Side-chain swaps in an antibody Fv directed at an Actinomycetes HIT domain-containing protein

The binder covered a surface near the N-terminus of a HIT domain-containing protein from Actinomycetes: a short helix, its flanking loops, and neighboring loops from further along the chain. All structures and binding effects described here were predicted by computation, and none was measured.

Target sequence: MTTLFSRIIAGELPGRFVWQDPEIVAFLSIAPLRPGHTLVVPRREVDRWTDADGALLARCFEVAQAIGQGVQRAWNAPRAGLVIAGFEVPHLHIHVAPVWDMSDFDFSKAKQEEDQSAMDEAAAKLRAALLELGYEQAGDFGPGV

Starting Fv: VH: EVQLVESGGGLVQPGGSLRLSCAASGFDIDDHAIHWVRQAPGKGLEWVASIFTDDDSTSYADSVKGRFTISADTSKNTAYLQMNSLRAEDTAVYYCARFSYNDSIYWGQGTLVTVSS VL: DIQMTQSPSSLSASVGDRVTITCRASQSIYNLLAWYQQKPGKAPKLLIYSASSLASGVPSRFSGSRSGTDFTLTISSLQPEDFATYYCQQIYSDKITFGQGTKVEIK

Predicted starting complex, target first:
Amino acid sequence: MTTLFSRIIAGELPGRFVWQDPEIVAFLSIAPLRPGHTLVVPRREVDRWTDADGALLARCFEVAQAIGQGVQRAWNAPRAGLVIAGFEVPHLHIHVAPVWDMSDFDFSKAKQEEDQSAMDEAAAKLRAALLELGYEQAGDFGPGV
Amino acid sequence: EVQLVESGGGLVQPGGSLRLSCAASGFDIDDHAIHWVRQAPGKGLEWVASIFTDDDSTSYADSVKGRFTISADTSKNTAYLQMNSLRAEDTAVYYCARFSYNDSIYWGQGTLVTVSS
Amino acid sequence: DIQMTQSPSSLSASVGDRVTITCRASQSIYNLLAWYQQKPGKAPKLLIYSASSLASGVPSRFSGSRSGTDFTLTISSLQPEDFATYYCQQIYSDKITFGQGTKVEIK
């Protein structure tokens, strides 16, 4: 079964990537809780995080940590929030976002129709922060790369 | 230049089998999804099958599920459609294609499959 | 499966007419819709991607729009080379579907 995220990874559907390596990608949520809300996704299709092997989970969390550092730096946030829910897409994904209080974890508040230029700005901002932190996996994902 | 070239079409009797090929050039198929779409004479476009070669995941239209198998050989940069238990209603021009949300959309020229006694 | 209901199935028009073709998706597909033109014996040609973006080399008389799950292809001033069959396509679902087509004929 091909998931929405596998199709994004294959370039068939749009994604604003902020991280690529051989095992893990990360791209912005299209319905963000906050600007910079990122999904950390293994390339391999695994539905539930409780079914993933430990080495894959460790890699996912290493990348989630890097994204967390990036969103804190880019938005000067006091914390990076992390959630695994998994109800909408049957492909393991870790939500990472800059957060200021507990109400930032309320998915009913997610922006339903985020402006495309705001999404482009958030992606560029996060990529820049990740590169400043020394993460070369956040290289340019635009045309011609 | 990105190109997709279909081959393997022809005349086959009902219940027979045929394998179509889709040779890709100008890109690596292991970086993209490859789709088969068919068009019966005088009819509209019908998606048939897809393969996402990154993880080898596949999808099929209900009309062909269990009879058709899509596959890929990345060393030959080629996708295949194995068609078994063919029926008269499978008669169509078969296109392979690469789709995208942007303008990176490519179709082959099509190969005709005729299923007739 | 996502059904794409395209209308009309055919229309007759004169050179210079404004032509409108619609597709309705049975559920949200965001803007993940393409419009194609097809002439007999040829593969479909991309006109519009992402619901409203004009493909390279396509004349500006073609435009696309979206309102919720309703999508529209407009030809502002029909030309002789525009007599063809038009299809919408959604790619949101891994089970890709097309509209049934609209044949645009000379009046």

Numbering is sequential along each chain and follows no antibody scheme. Binder residues carry the prefix VH or VL, and unprefixed residues belong to the target. Each step was made on, and compared with, the best design so far, called the reference.

Step 1 made the swap VH D55V in CDR-H2, where the aspartate lay close to the likewise negative target E45. The calculation strongly favored it, and it became the reference. The valine rested against S6 and E45, while VH S57 gained a hydrogen bond to the T2 backbone and VL D94 met R7. Relief of charge repulsion was the likely cause.

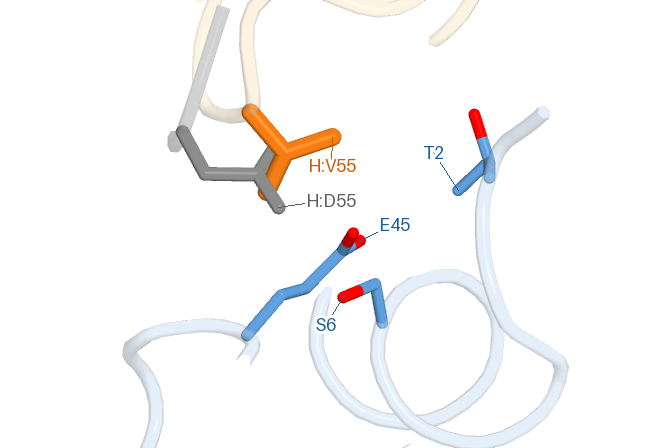
VH D55V with target T2, S6 and E45; in close-ups the old side chain is gray, the new one orange and target residues blue. Dashes in these pictures mark polar contacts in a single prediction; the text follows the consensus of the predictions, so the two can differ.

Step 2 introduced VH A33V in CDR-H1, whose alanine had only grazed target E12. This swap was favored and carried forward. Valine packed against E12, suggesting that its extra methyl groups filled a small gap.

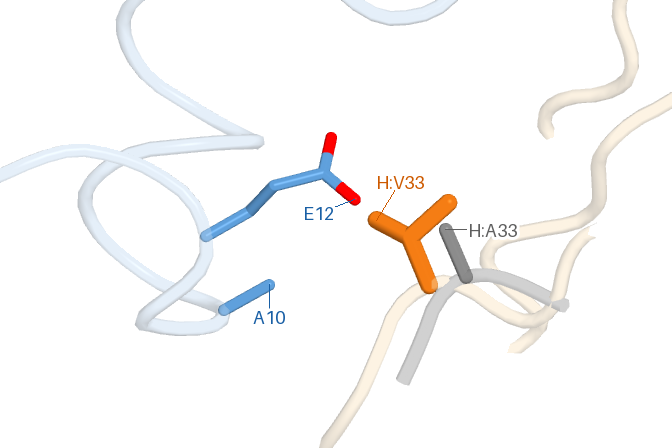
VH A33V with target A10 and E12.

Step 3 combined VH S57R, VH S59D, VH S100Y and VL Y92F. VH S57 had hydrogen-bonded to target M1 and T2, which VH S59 brushed; VH S100 had bonded to the G11 backbone, and the VL Y92 backbone to R7. The set was strongly disfavored and dropped. Arginine formed a salt bridge with E45 but gave up the T2 hydrogen bonds, and the backbone bond between VH T58 and M1 disappeared. VH Y100 bonded to the A10 backbone instead. A loosened hold on the N-terminus may have outweighed the new charge pair.

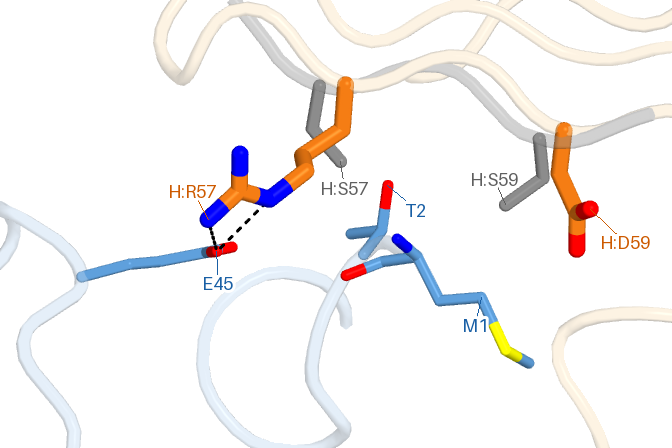
VH S57R and VH S59D with target M1, T2 and E45.

Step 4 comprised VH F52W, VH S59R, VH F99L and VL Y92F. VH F52 had lain against target T2, S6 and A10, VH S59 and VH F99 made marginal contacts, and VL Y92 held R7 through its backbone. The calculation disfavored the group by a wide margin. Tryptophan reached I9 but left T2, the VH T58 bond to M1 broke, and VL L32 and VL I91 parted from L13. The larger ring possibly wedged the surfaces apart, though it was not tested alone.

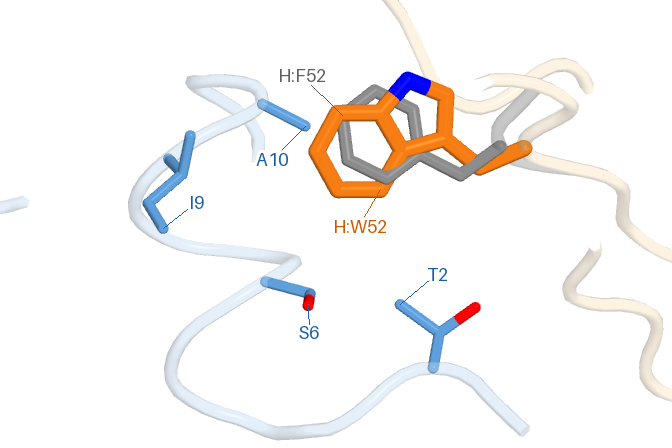
VH F52W with target T2, S6, I9 and A10.

Step 5 made VH H32W, VH V55N, VH S57R and VL L32M. The old residues had contacted, respectively, the target A10 backbone, E45, the M1–T2 terminus and the L13–P14 patch. This combination was heavily disfavored. Asparagine hydrogen-bonded to S6 and E45, and arginine paired with E45, but the former hydrogen bonds to A10, M1 and T2 were lost, and methionine missed L13. Exposed polar contacts apparently did not repay those losses.

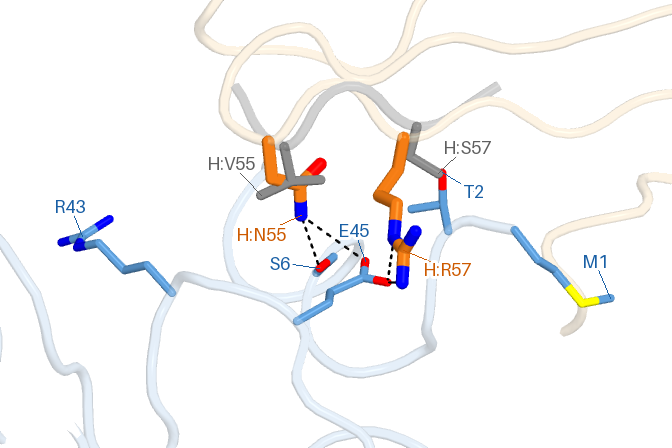
VH S57R and VH V55N with target M1, T2, S6, R43 and E45.

Step 6 tested VH H32K, replacing a histidine that hydrogen-bonded to the target A10 backbone. The calculation was essentially indifferent, and the reference stood. Lysine made the same bond, so either donor seemed adequate.

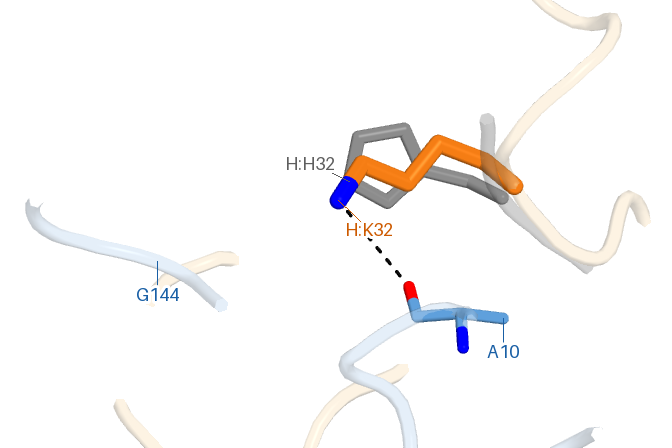
VH H32K with target A10 and G144.

Step 7 brought together VL Y30V, VL L32Y, VL S93A and VL D94K. In CDR-L1, VL Y30 had touched target I30 and E113, and VL L32 had covered L13 and P14; in CDR-L3, VL D94 had leaned on R7, which VL S93 skimmed. The result was strongly disfavored. Valine made no stable contact, tyrosine kept L13 and P14, and lysine moved to M1, perhaps repelled by R7. Also lost were the VL R66 salt bridge to E113, VL I91 packing against L13, and the VH T58 bond to M1.

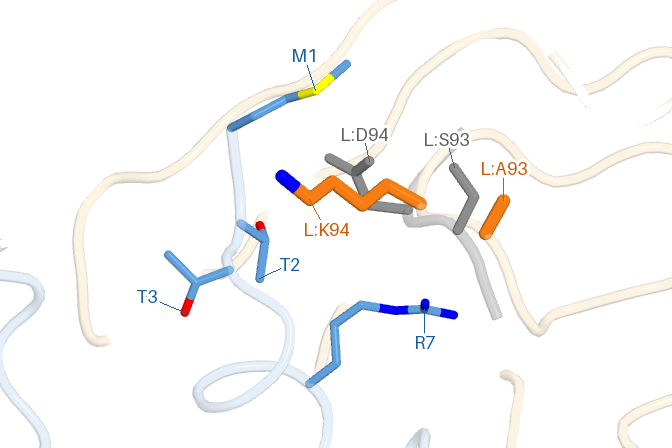
VL D94K and VL S93A with target M1, T2, T3 and R7.

Step 8 made VL S93E at the fringe of target R7. It was neither favored nor disfavored, and was not retained. Despite its complementary charge, glutamate remained just as peripheral and formed no salt bridge.

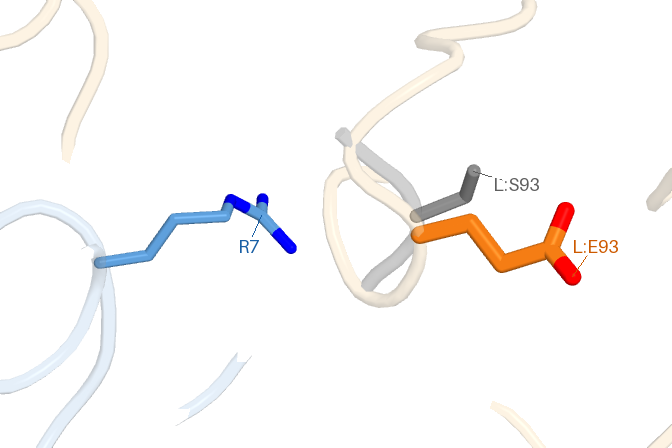
VL S93E with target R7.

Step 9 combined VH V33H, VH H35Y, VH T58L and VH F99N. Around target E12, VH V33 had supplied packing, VH H35 a hydrogen bond and VH F99 a glancing contact, while the VH T58 backbone bonded to M1. The calculation strongly disfavored the variant. It yielded no reliable placement on the target, so new contacts could not be assigned. Crowding of E12 by larger rings was one possible explanation.

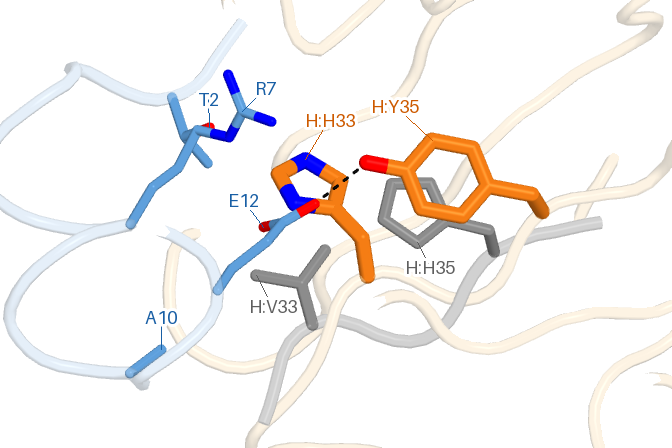
VH V33H and VH H35Y with target T2, R7, A10 and E12.

Step 10 introduced VH D31P, VH S57R, VH T58K and VL I96L. VH S57 and VH T58 had hydrogen-bonded to the target N-terminus, whereas VH D31 and VL I96 scarcely reached A10 and R7, respectively. The set was disfavored by a large margin. Arginine again bridged to E45, but both CDR-H2 positions lost their N-terminal hydrogen bonds, plausibly the main cost. Proline and leucine stayed marginal.

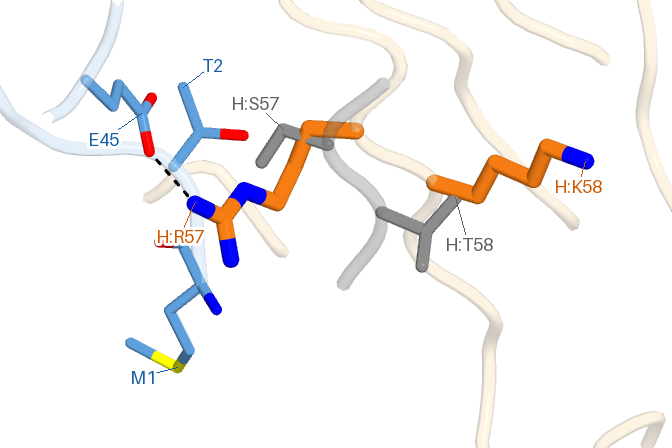
VH S57R and VH T58K with target M1, T2 and E45.

Step 11 comprised VH F52L, VH Y101W, VH S104D and VL Y92L. VH F52 had contacted target T2, S6 and A10, and VH Y101 in CDR-H3 had covered L13 and P14 while pairing backbones with E12. VH S104 had no lasting contact, and the VL Y92 backbone bonded to R7. The calculation favored this set, and all four swaps entered the reference. Each position kept the same partners, so the contacts did not explain the gain. A better fit of leucine or tryptophan was conceivable, but no swap was isolated.

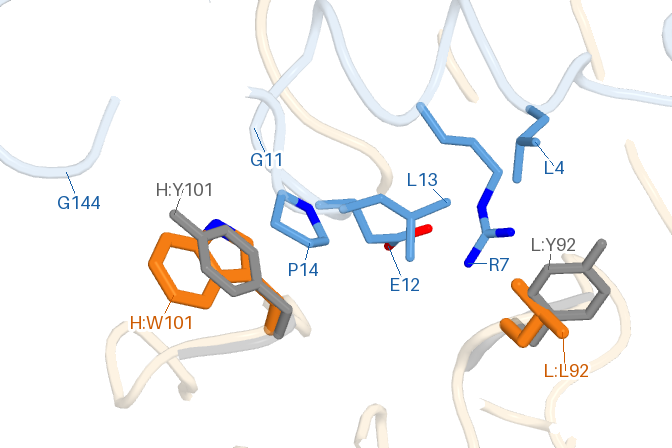
VH Y101W and VL Y92L with target L4, R7, G11, E12, L13, P14 and G144.

Step 12 made VH F99A, removing a CDR-H3 ring that only brushed target E12. The swap was disfavored and discarded. Alanine packed against E12, and VH W101 and VL S93 gained backbone bonds to G11 and R7, respectively, while VL D94 lost its bond to the T2 backbone. These mixed changes gave no clear explanation; the ring may have supported the binder's own loops.

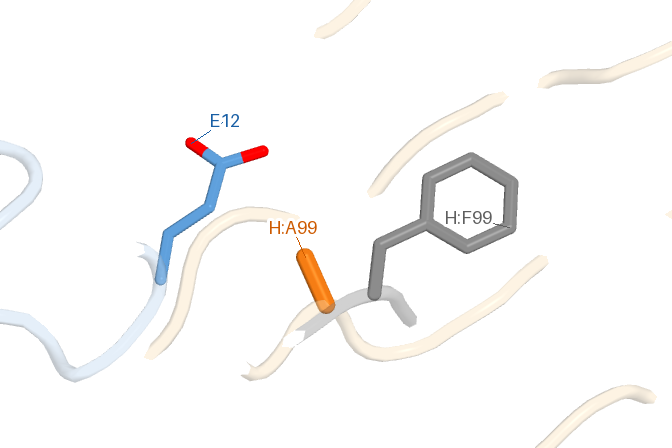
VH F99A with target E12.

Step 13 joined VH S57F with VL Y30S, VL L32F and VL S93G. The old residues had, in order, bonded to target M1 and T2, touched I30 and E113, covered L13 and P14, and grazed R7. The calculation heavily disfavored them as a group. VH F57 lay against the terminus without hydrogen bonds, and VH T58 and VL D94 lost theirs too. VL S30 lost contact and VL F32 kept only P14, although the VL G93 backbone bonded to R7. Disruption at the N-terminus again seemed a likely contributor.

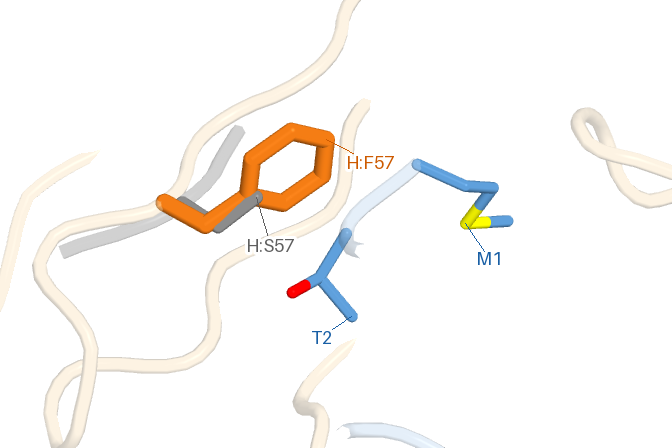
VH S57F with target M1 and T2.

Step 14 made VH L52S, VH F99Y, VH S100H and VL Y30F. VH L52 had rested on target T2, S6 and A10, VH F99 bordered E12, VH S100 bonded to G11, and VL Y30 met I30 and E113. This variant was disfavored. The binder shifted, with VH V33 and VH V55 closing on A10, which serine hardly reached. Tyrosine stayed marginal, histidine merely packed against G11, and phenylalanine kept only E113. Hydrogen bonds from VH H35 to E12 and VH S57 to M1 vanished, possibly because lost bulk at VH 52 let the binder settle differently.

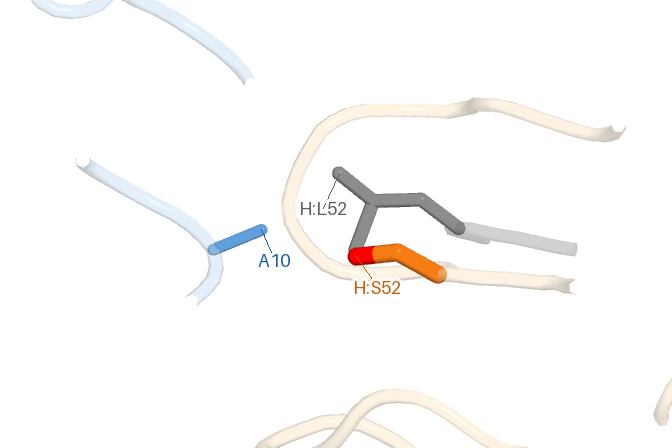
VH L52S with target A10, the old binder superimposed on the new pose.

Step 15 tested VL Y30L, where tyrosine had lain against target I30 and E113. The calculation showed no clear preference, and tyrosine was kept. Leucine only skimmed I30 and Q112, suggesting that ring packing at this edge contributed little.

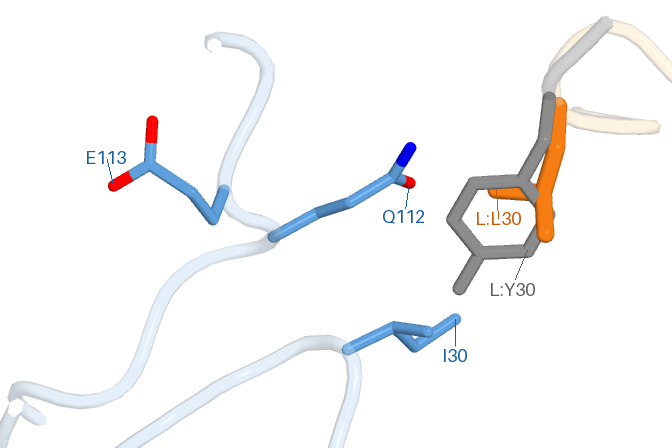
VL Y30L with target I30, Q112 and E113.

The best design was that of step 11, carrying VH A33V, VH F52L, VH D55V, VH Y101W, VH S104D and VL Y92L. It was strongly favored over the start, and its interface was predicted with confidence.

Final Fv: VH: EVQLVESGGGLVQPGGSLRLSCAASGFDIDDHVIHWVRQAPGKGLEWVASILTDVDSTSYADSVKGRFTISADTSKNTAYLQMNSLRAEDTAVYYCARFSWNDDIYWGQGTLVTVSS VL: DIQMTQSPSSLSASVGDRVTITCRASQSIYNLLAWYQQKPGKAPKLLIYSASSLASGVPSRFSGSRSGTDFTLTISSLQPEDFATYYCQQILSDKITFGQGTKVEIK

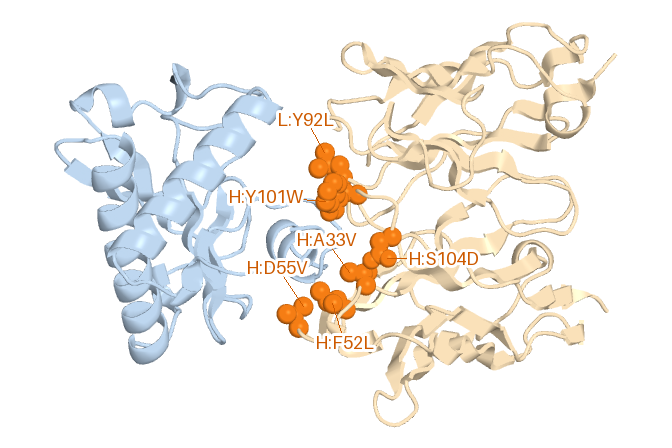
The whole final complex, with the target pale blue, the binder pale orange and side chains that differ from the start as orange spheres.

Overall, the predictions favored a binder that followed the target's N-terminal segment with hydrogen bonds and close packing. The clearest evidence, from single swaps, supported valine over an acid at VH 55 beside E45, valine over alanine at VH 33 against E12, and phenylalanine over alanine at VH 99. The favored interface also had a small hydroxyl side chain at VH 57 and the VH 58 backbone holding the terminus, VH H35 bonding to E12, and VH S100 to G11. Medium-sized hydrophobic bulk at VH 52 met the helix, an aromatic at VH 101 and leucine at VL 32 covered L13 and P14, and VL D94 with the VL 91–92 backbone received R7.

VH 32, VL 30 and VL 93 each tolerated the swap tested there alone. With the caution that they came only in combinations, the predictions argued against bulky residues at VH 57, even with a salt bridge to E45, larger rings at VH 33 and VH 35, tryptophan or serine at VH 52, and a positive charge at VL 94.